Researcher: The target is ribosomal RNA small subunit methyltransferase G from Leptospira borgpetersenii serovar Hardjo-bovis.

Target sequence: MQDPEKFSIESIKERLKERFPKEMDEIIYFFDLELICKFTLFLKEKNEVGGFFSKRDSMEILDRHVLESIYHVYRITKKIGSWKGIQLGDAGTGPGIPGFFFRCLKAYPVVVLIDSQKRKLSHTESFVRSNRITDLKFQFIRTEESKLSLNYVVSRGFIPYPYSVEAVSNLIKIGGTYVPFLGKHDIDVKLEEKVLSYSGFRLESSEDLSSLEFLGMRHIKFLKKISSPRHGYPRTWKDISKESKSGNGKDRID

Starting nanobody: QVQLQESGGGLVQPGGSLRLSCAASGFSFDSHDMNWVRQAPEKGLEWVSAIFYVNGNAYYKDSVKGRFTVSRDNAKNTLYLQMNSLKPEDAAQYYCAKPVFRDSKLGWYRGQGTQVTVSS

Backbone model:
């Protein structure tokens, strides 16, 4: 294992070969590995001095934050085909994970990183400015307060699914798509159907990400906004959050 | 039918320059990423440069950064590669290419290519 002080693009390529040997060539083609390397070093630095991640996650930054995000972004990109003309939001982004990794695509969308908590995200904003990274925007507000109208929204470790759908519903254009990053298949189907219905969404597909098995079960859902939310929805963040705590808990991988 | 026709190759001394062109037809050029790949005798295909249609961004193999410039003219359906400060290791058949992924392995749909020779 390489010395962390000698972390390089080759370190990323070696781990990609270990974890995604079949997909490695395609991933390398899709991504700007230099940018990924810079961001990984930034994450490592900020974690050492400021505690960005839990103790466990700190020991696995490359696998749990970088490679996992790259693979999600890769699978979504293959599904969608093209990011031309697309604005994508990362709801509850923290330090920019996973949203920054969409900006790490060679053919990237315009990315908006959204989080009301400023500590981690303000450091990422400084990193982005000092590296003159364009087409990456920041909103330091709660998701339901955003006035954006986006083609795509992703989330990881945000309000528990399916309530996250209600929380992001106004952020997404009709015809747009929400893609939450999820773990185990343990959601109440009746609850899911209810929340999708009143939020104006339809489940288009669900995909297991079996290549991420070394981290535990992972899946994504593609949820298309087909109408405005029903009258009275979305509720206030306080009401959504309160109800989400009384249902199924967050997936641990979030 | 997709067609890619490369031109502009030739013989040049070390340190010299060449400008390659690729005329494209049979597809919506302005909606596709375009690449330059090259092949030296008895070697595999080597990726050189890409220009992405989404943002117009250009990417380069490290060994050619600062010496090569990829560009495109969507009105003329033409891809260009300006090659400056050429070195003997740059000698190869150069191809204008679109990526093809089969079982996630990268391959290339390419034209017949144009030969670049750098003689010392």
């Amino acid at each position: 294992m390489q010395d962390p002080e000698k972390f390089s693009i080759e370190s990323i390529k070696e781990r990609l070969k270990e974890r995604f040997p079949k997909e490695m060539d395609e991933i390398i083609y899709f991504f700007d590995l230099e940018l990924i390397c810079k961001f990984t070093l930034f994450l490592k630095e900020k974690n050492e001095v400021g505690g960005f991640f839990s103790k466990r996650d700190s020991m696995e930054i490359l696998d749990r934050h970088v490679l996992e995000s790259i693979y999600h972004v890769y699978r979504i990109t293959k599904k969608i085909g093209s990011w031309k003309g697309i604005q994508l939001g990362d709801a509850g982004t923290g330090p920019g994970i996973p949203g920054f990794f969409f900006r790490c695509l060679k053919a990237y969308p315009v990315v908006v990183l959204i989080d009301s908590q400023k500590r981690k995200l303000s450091h990422t904003e400084s990193f982005v400015r000092s590296n003159r990274i364009t087409d990456l925007k920041f909103q330091f507000i709660r998701t339901e307060e955003s006035k954006l109208s986006l083609n795509y929204v992703v989330s990881r470790g945000f309000i528990p699914y399916p309530y996250s759908v209600e929380a992001v519903s106004n952020l997404i254009k009709i015809g747009g798509t929400y893609v939450p990053f999820l773990g185990k298949h343990d959601i109440d189907v009746k609850l899911e159907e209810k929340v999708l219905s009143y939020s104006g969404f339809r489940l288009e597909s669900s995909e297991d990400l079996s290549s991420l098995e070394f981290l535990g079960m992972r899946h994504i859902k593609f949820l298309k906004k087909i109408s405005s939310p029903r009258h009275g929805y979305p509720r206030t963040w306080k009401d959504i959050s309160k109800e989400s705590k009384s249902g199924n808990g967050k997936d641990r991988i979030d | 039918q997709v067609q890619l026709q490369e031109s502009g190759g030739g013989l040049v001394q070390p340190g010299g320059s060449l400008r390659l062109s690729c005329a494209a037809s049979g597809f919506s050029f302005d909606s596709h990423d375009m690449n330059w790949v090259r092949q030296a005798p008895e070697k595999g295909l080597e990726w050189v440069s890409a220009i992405f249609y989404v943002n117009g961004n250009a990417y380069y193999k490290d060994s050619v950064k600062g010496r090569f410039t990829v560009s495109r003219d969507n009105a003329k359906n033409t891809l260009y590669l300006q090659m400056n400060s050429l070195k003997p290791e740059d000698a190869a058949q150069y191809y204008c290419a679109k990526p093809v992924f089969r079982d996630s392995k990268l391959g290339w749909y390419r034209g017949q290519g144009t030969q670049v020779t750098v003689s010392s």

Modeller: All structures and binding effects here are computed, not measured, and may be mistaken.

Researcher: Numbering each chain sequentially, would the nanobody bind better or worse after N57D?

Modeller: Far worse, by prediction. In CDR2, binder Asn57 rests against target Tyr108 and hydrogen-bonds to it. Aspartate keeps the shape but adds charge and cannot donate a hydrogen bond, either of which could matter. The mutant has no dependable placement, so its contacts are unknown. The start remains our reference.

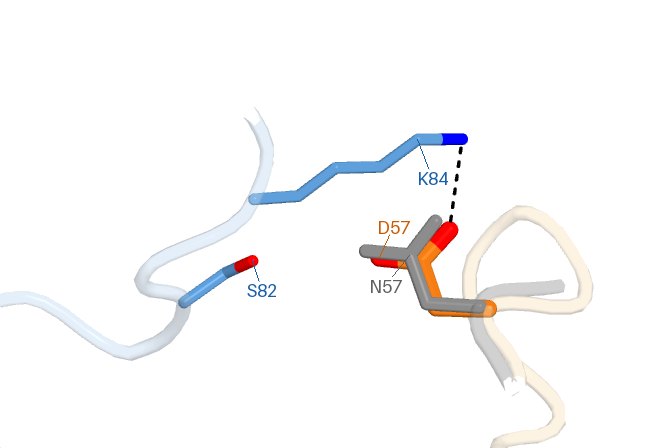
N57D near target Ser82 and Lys84, with the old binder overlaid on the new pose, the old side chain gray, the new orange and target residues blue. Here and below, any dashes link polar atoms that lie close in one sampled model; the text follows the consensus of the predictions, so the two can differ.

Researcher: If the reference acquired V54D+S104D, which way would binding move?

Modeller: Sharply downward, the prediction says. Binder Val54 in CDR2 touches target Ala107, while Ser104 in CDR3 meets target Glu23 and hydrogen-bonds to Glu26. No reliable complex emerges afterward, perhaps because one carboxylate replaces a hydrophobic contact and the other faces acidic neighbours.

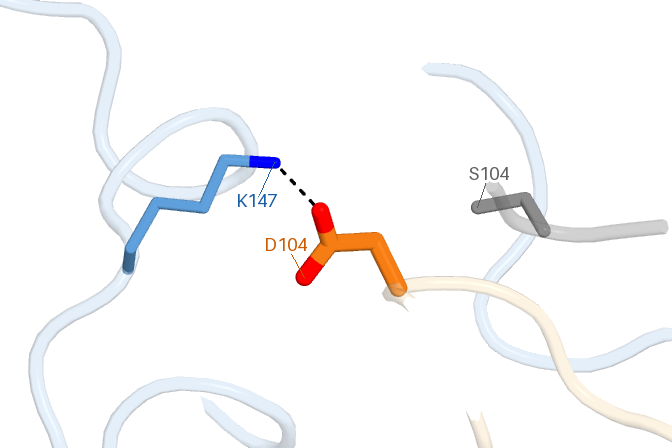
S104D, shown with target Lys147.

Researcher: How is binding affected by F52W+Y59H?

Modeller: Very negatively, as modelled. In the binder's CDR2, Phe52 lies against target Tyr29, Lys106 and Ala107, and Tyr59 against target Asp32 and Lys106. Tryptophan may crowd its site or histidine may fall short, but the mutant's position is too uncertain to tell.

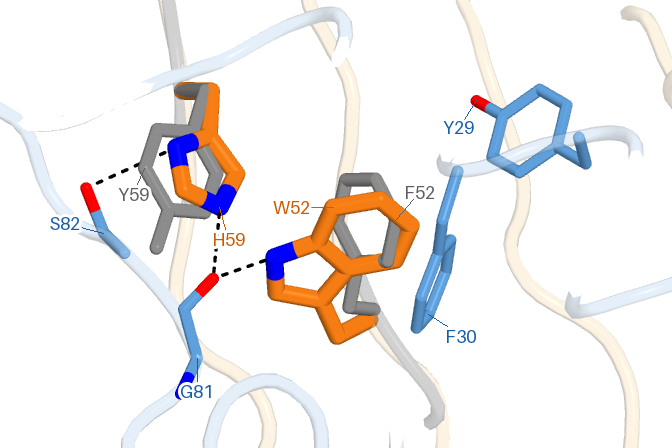
F52W+Y59H with target Tyr29, Phe30, Gly81 and Ser82.

Researcher: Would binding be better or worse with P99G+F101W?

Modeller: Much worse is the prediction. The binder's CDR3 sets Pro99 on target Tyr29, and Phe101 on the target's helical Glu26, Tyr29 and Phe30. Glycine could loosen the loop, and tryptophan could be too bulky. No trustworthy arrangement replaces those contacts.

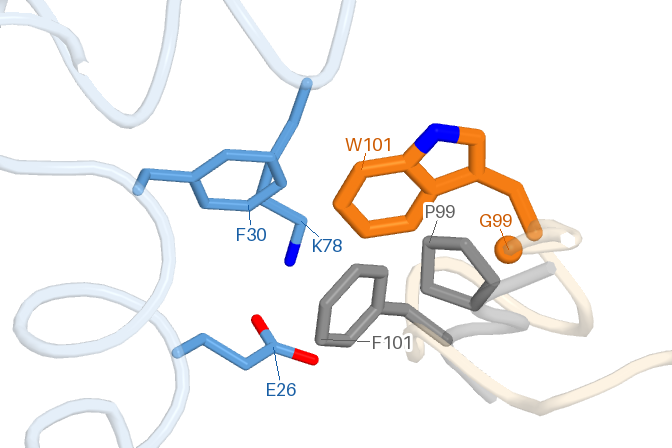
P99G+F101W with target Glu26, Phe30 and Lys78.

Researcher: Suppose the reference gains S28T+D30S. Where does binding go?

Modeller: Upward, by prediction, and this mutant becomes the reference. Binder position 28 in CDR1 has no lasting target contact either way. Binder Asp30 only grazes target Lys84, and its serine replacement holds no consistent contact. Elsewhere, binder Leu106 gains contact with target Asp25. The local contacts don't explain the improvement, and neither mutation can be credited alone.

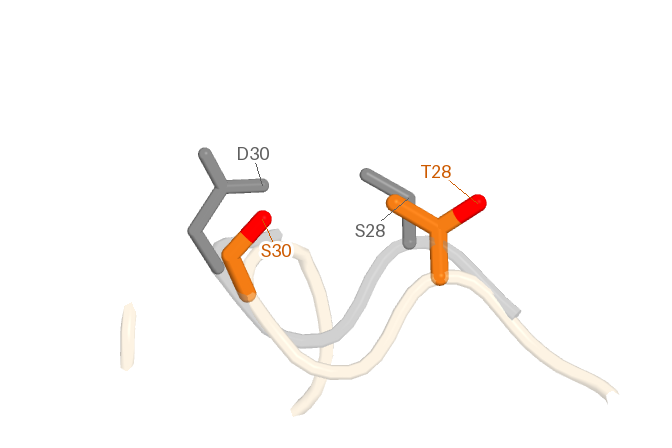
S28T+D30S, with no target residue near enough to draw.

Researcher: What does V54D+S104D do to binding on this new reference?

Modeller: It lowers predicted binding severely again, leaving no credible placement. Here binder Val54 touches target Lys84 and Ala107, and binder Ser104 touches target Glu23. The nearby lysine apparently cannot compensate for putting acids at these sites.

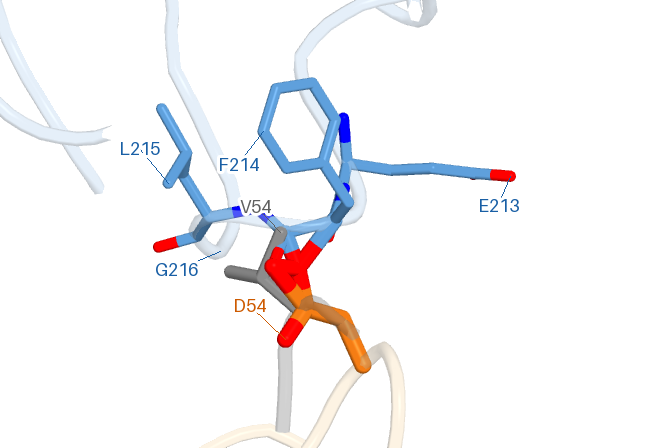
V54D with target Glu213, Phe214, Leu215 and Gly216.

Researcher: Better or worse after F52W+P99D?

Modeller: Predicted to be far worse. Binder Phe52 and Pro99 both lean on target Tyr29, with Phe52 also reaching target Lys106 and Ala107. Extra bulk and a charge beside that tyrosine plausibly disrupt the fit, though the new contacts cannot be established.

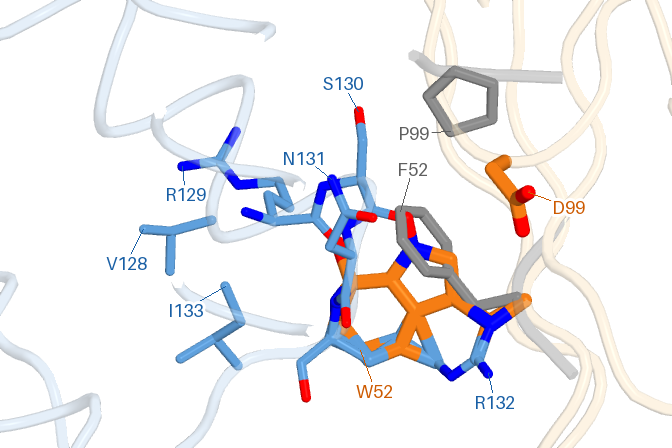
F52W+P99D with the target stretch from Val128 to Ile133.

Researcher: Which direction would binding take if the reference had F101I+L106H?

Modeller: Steeply downward, as computed. Binder Phe101 covers target Glu26, Tyr29 and Phe30, and its CDR3 neighbour Leu106 meets target Asp25 and Tyr29. The mutant finds no convincing position. Isoleucine gives up an aromatic face and histidine is more polar than leucine, so either might weaken this packing.

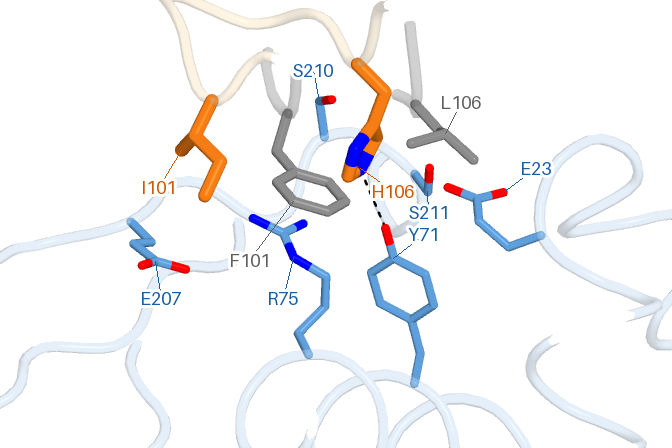
F101I+L106H with target residues including Glu23, Tyr71 and Arg75.

Researcher: How does N57D affect binding with S28T+D30S in place?

Modeller: Very negatively again, in the prediction. Binder Asn57 hydrogen-bonds to target Tyr108 in this reference too, and the aspartate version cannot be placed reliably. As a lone mutation, it suggests that the neutral amide matters here.

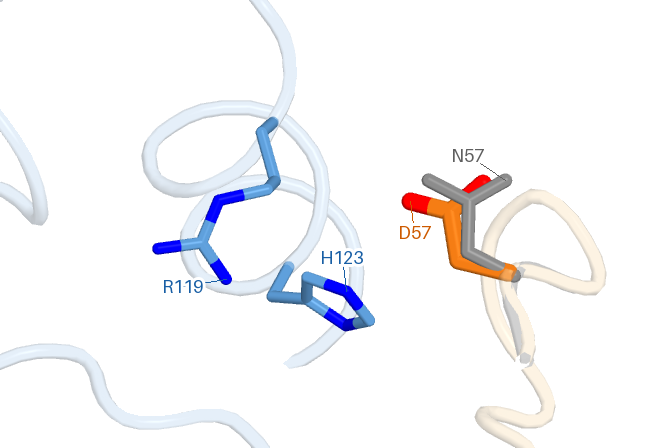
N57D with target Arg119 and His123.

Researcher: After Y53T+Y59Q, would the nanobody bind better or worse?

Modeller: Much worse, as modelled. In CDR2, binder Tyr53 hydrogen-bonds to target Ser82 and lies along Lys84. Binder Tyr59 touches target Asp32 and Lys106, hydrogen-bonding to the latter's backbone. The mutant's orientation is uncertain, possibly because it loses broad rings suited to the lysines' hydrocarbon stems.

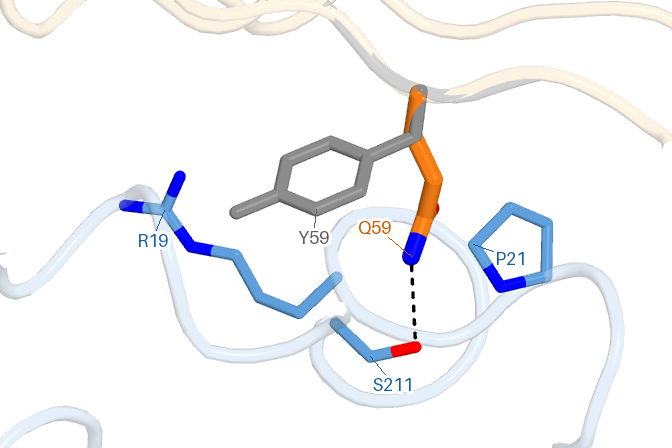
Y59Q with target Arg19, Pro21 and Ser211.

Researcher: Imagine adding P99E+F101Y. Which way does binding move?

Modeller: A long way down, by prediction. Binder Pro99 and Phe101 offer target Tyr29 a nonpolar surface, with Phe101 extending to target Glu26 and Phe30. Burying a carboxylate or hydroxyl there could be costly, although no dependable complex is available to show it.

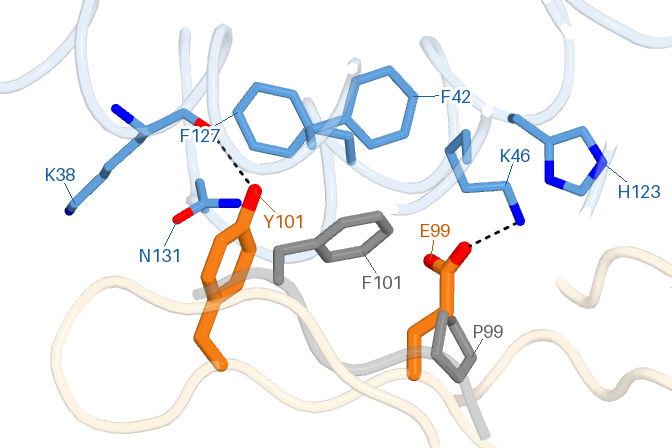
P99E+F101Y with target residues including Phe42, His123 and Phe127.

Researcher: How does binding respond to Y53H+G56D?

Modeller: Positively, according to the prediction, so both CDR2 mutations join the reference. Binder His53 keeps tyrosine's hydrogen bond to target Ser82 and contact with Lys84, and now also nestles against Ser82. Binder position 56 makes no persistent contact as glycine or aspartate.

Nearby, binder Asn57 takes over from Tyr59 in bonding to the target's Lys106 backbone, and settles against target Tyr108. Binder Ser104 trades contact with target Glu23 for a hydrogen bond to Glu26, while binder Leu106 leaves target Asp25. The smaller ring may let the loops seat better, but the mutations' effects cannot be separated.

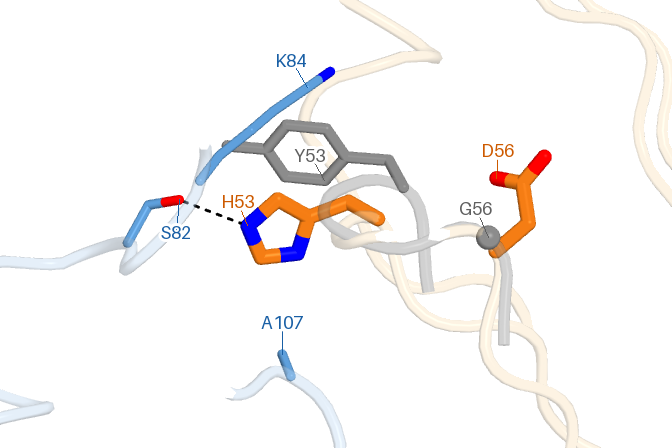
Y53H+G56D with target Ser82, Lys84 and Ala107.

Researcher: Is binding better or worse after Y59H+F101Y?

Modeller: Expected to be far worse, with no well-defined complex. Histidine shortens binder Tyr59, which reaches target Asp32 and Lys106. Tyrosine adds a hydroxyl where binder Phe101 meets target Glu26, Tyr29 and Phe30. Either could be responsible.

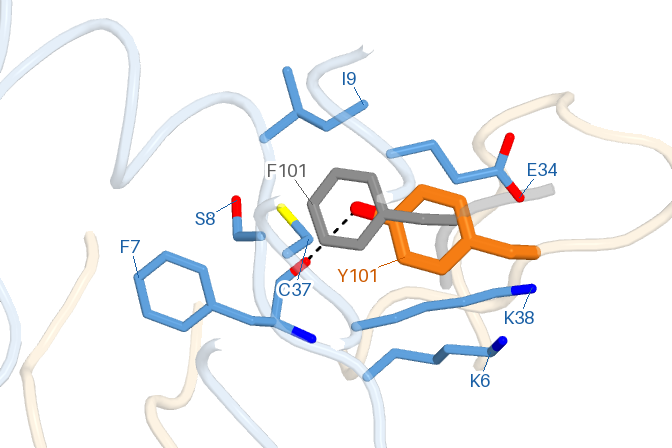
F101Y with target residues including Phe7, Glu34 and Lys38.

Researcher: If the reference took on H53W, where would binding head?

Modeller: Upward, as computed, making this the reference. Binder Trp53 gives up histidine's hydrogen bond and packing with target Ser82, keeps Lys84, and adds Trp83 and Ala107. This mutation stands alone, and its broad indole seems to repay the lost bond with nonpolar contact.

Binder Ser31 also gains target Lys84, binder Val54 shifts from target Lys84 to Tyr108, and binder Ser104 regains target Glu23. Binder Asn57 loses its packing against target Tyr108 and its bond to the Lys106 backbone.

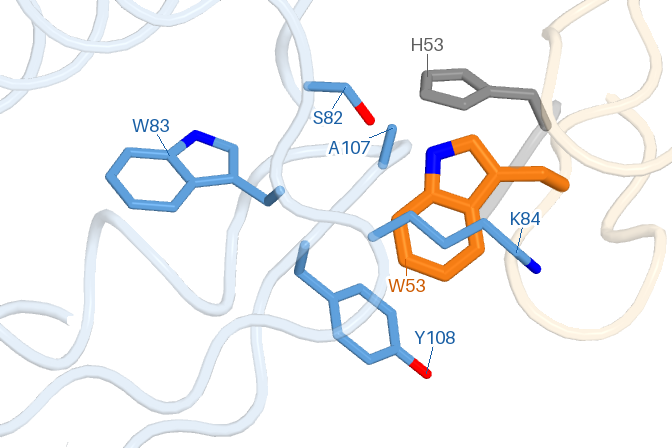
H53W with target Ser82, Trp83, Lys84, Ala107 and Tyr108.

Researcher: How is binding affected by Y59K+L106F?

Modeller: The predicted effect is strongly negative. Binder Tyr59 lies along target Lys106, so lysine would bring like charges together. Binder Leu106 now fits against target Glu26 and Tyr29, where phenylalanine may be too large. Both are inferences, since the mutant's contacts are unreliable.

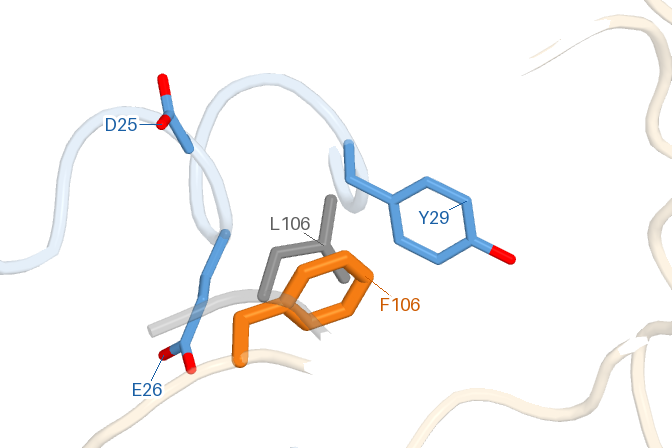
L106F with target Asp25, Glu26 and Tyr29.

Researcher: Would the nanobody do better or worse with N35Y?

Modeller: Far worse, by prediction. Binder Asn35 in CDR1 both touches and hydrogen-bonds to target Tyr29. A much larger ring probably cannot preserve that close geometry, and this mutation alone leaves the binding arrangement unresolved.

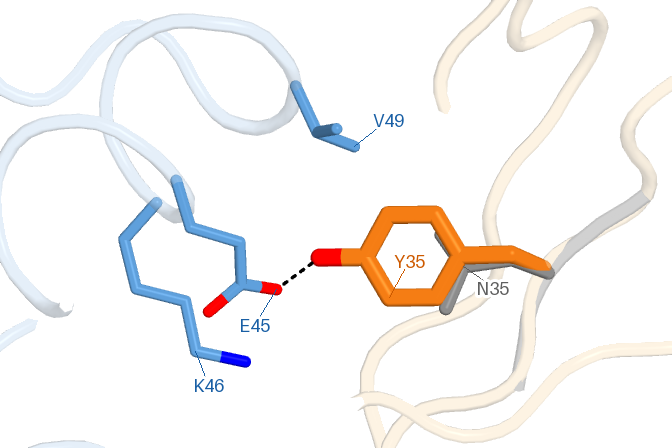
N35Y with target Glu45, Lys46 and Val49.

Researcher: Given W53Y+Y59E, which direction would binding move?

Modeller: Sharply downward, as modelled, with no secure placement. Tyrosine shrinks the ring that binder Trp53 spreads over target Trp83, Lys84 and Ala107, while glutamate removes the binder's Tyr59 ring from target Lys106. Earlier references accommodate Tyr53, so suspicion falls more on Y59E, despite its complementary charge.

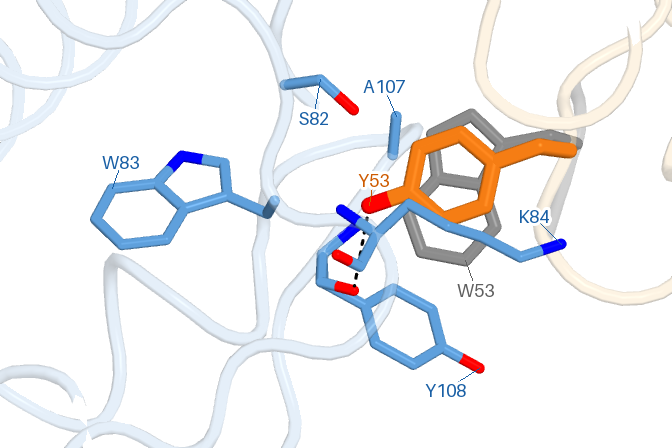
W53Y with target Ser82, Trp83, Lys84, Ala107 and Tyr108.

Researcher: Which design is best overall?

Modeller: The one carrying S28T+D30S+Y53W+G56D. It is predicted to bind far better than the start, with a confidently modelled interface.

Its sequence: QVQLQESGGGLVQPGGSLRLSCAASGFTFSSHDMNWVRQAPEKGLEWVSAIFWVNDNAYYKDSVKGRFTVSRDNAKNTLYLQMNSLKPEDAAQYYCAKPVFRDSKLGWYRGQGTQVTVSS

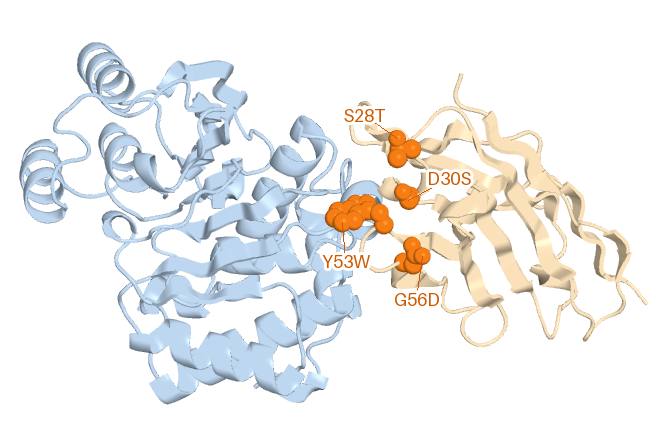
The whole final complex, with the target pale blue, the binder pale orange and side chains that differ from the start as orange spheres.

Researcher: What does this target want from a binder?

Modeller: The predictions favor a snug, largely nonpolar enclosure of target Tyr29, built from binder Phe52, Pro99, Phe101, Leu106 and Trp108, with a small hydrogen-bonding Asn35. On the target's loops, they favor a large aromatic at binder position 53 against target Trp83, Lys84 and Ala107, a compact hydrophobe at 54 beside target Ala107 and Tyr108, and tyrosine at 59 along target Lys106.

They also favor keeping binder Ser104 neutral beside target Lys22 and Glu23, and retaining binder Asn57, although it is not among the final design's contacts. The clearest things to avoid are aspartate at binder position 57 and tyrosine at 35. Acids at 54, 99 or 104, and replacements at 52, 59, 101 or 106, also look unfavorable, but that evidence comes only from paired mutations.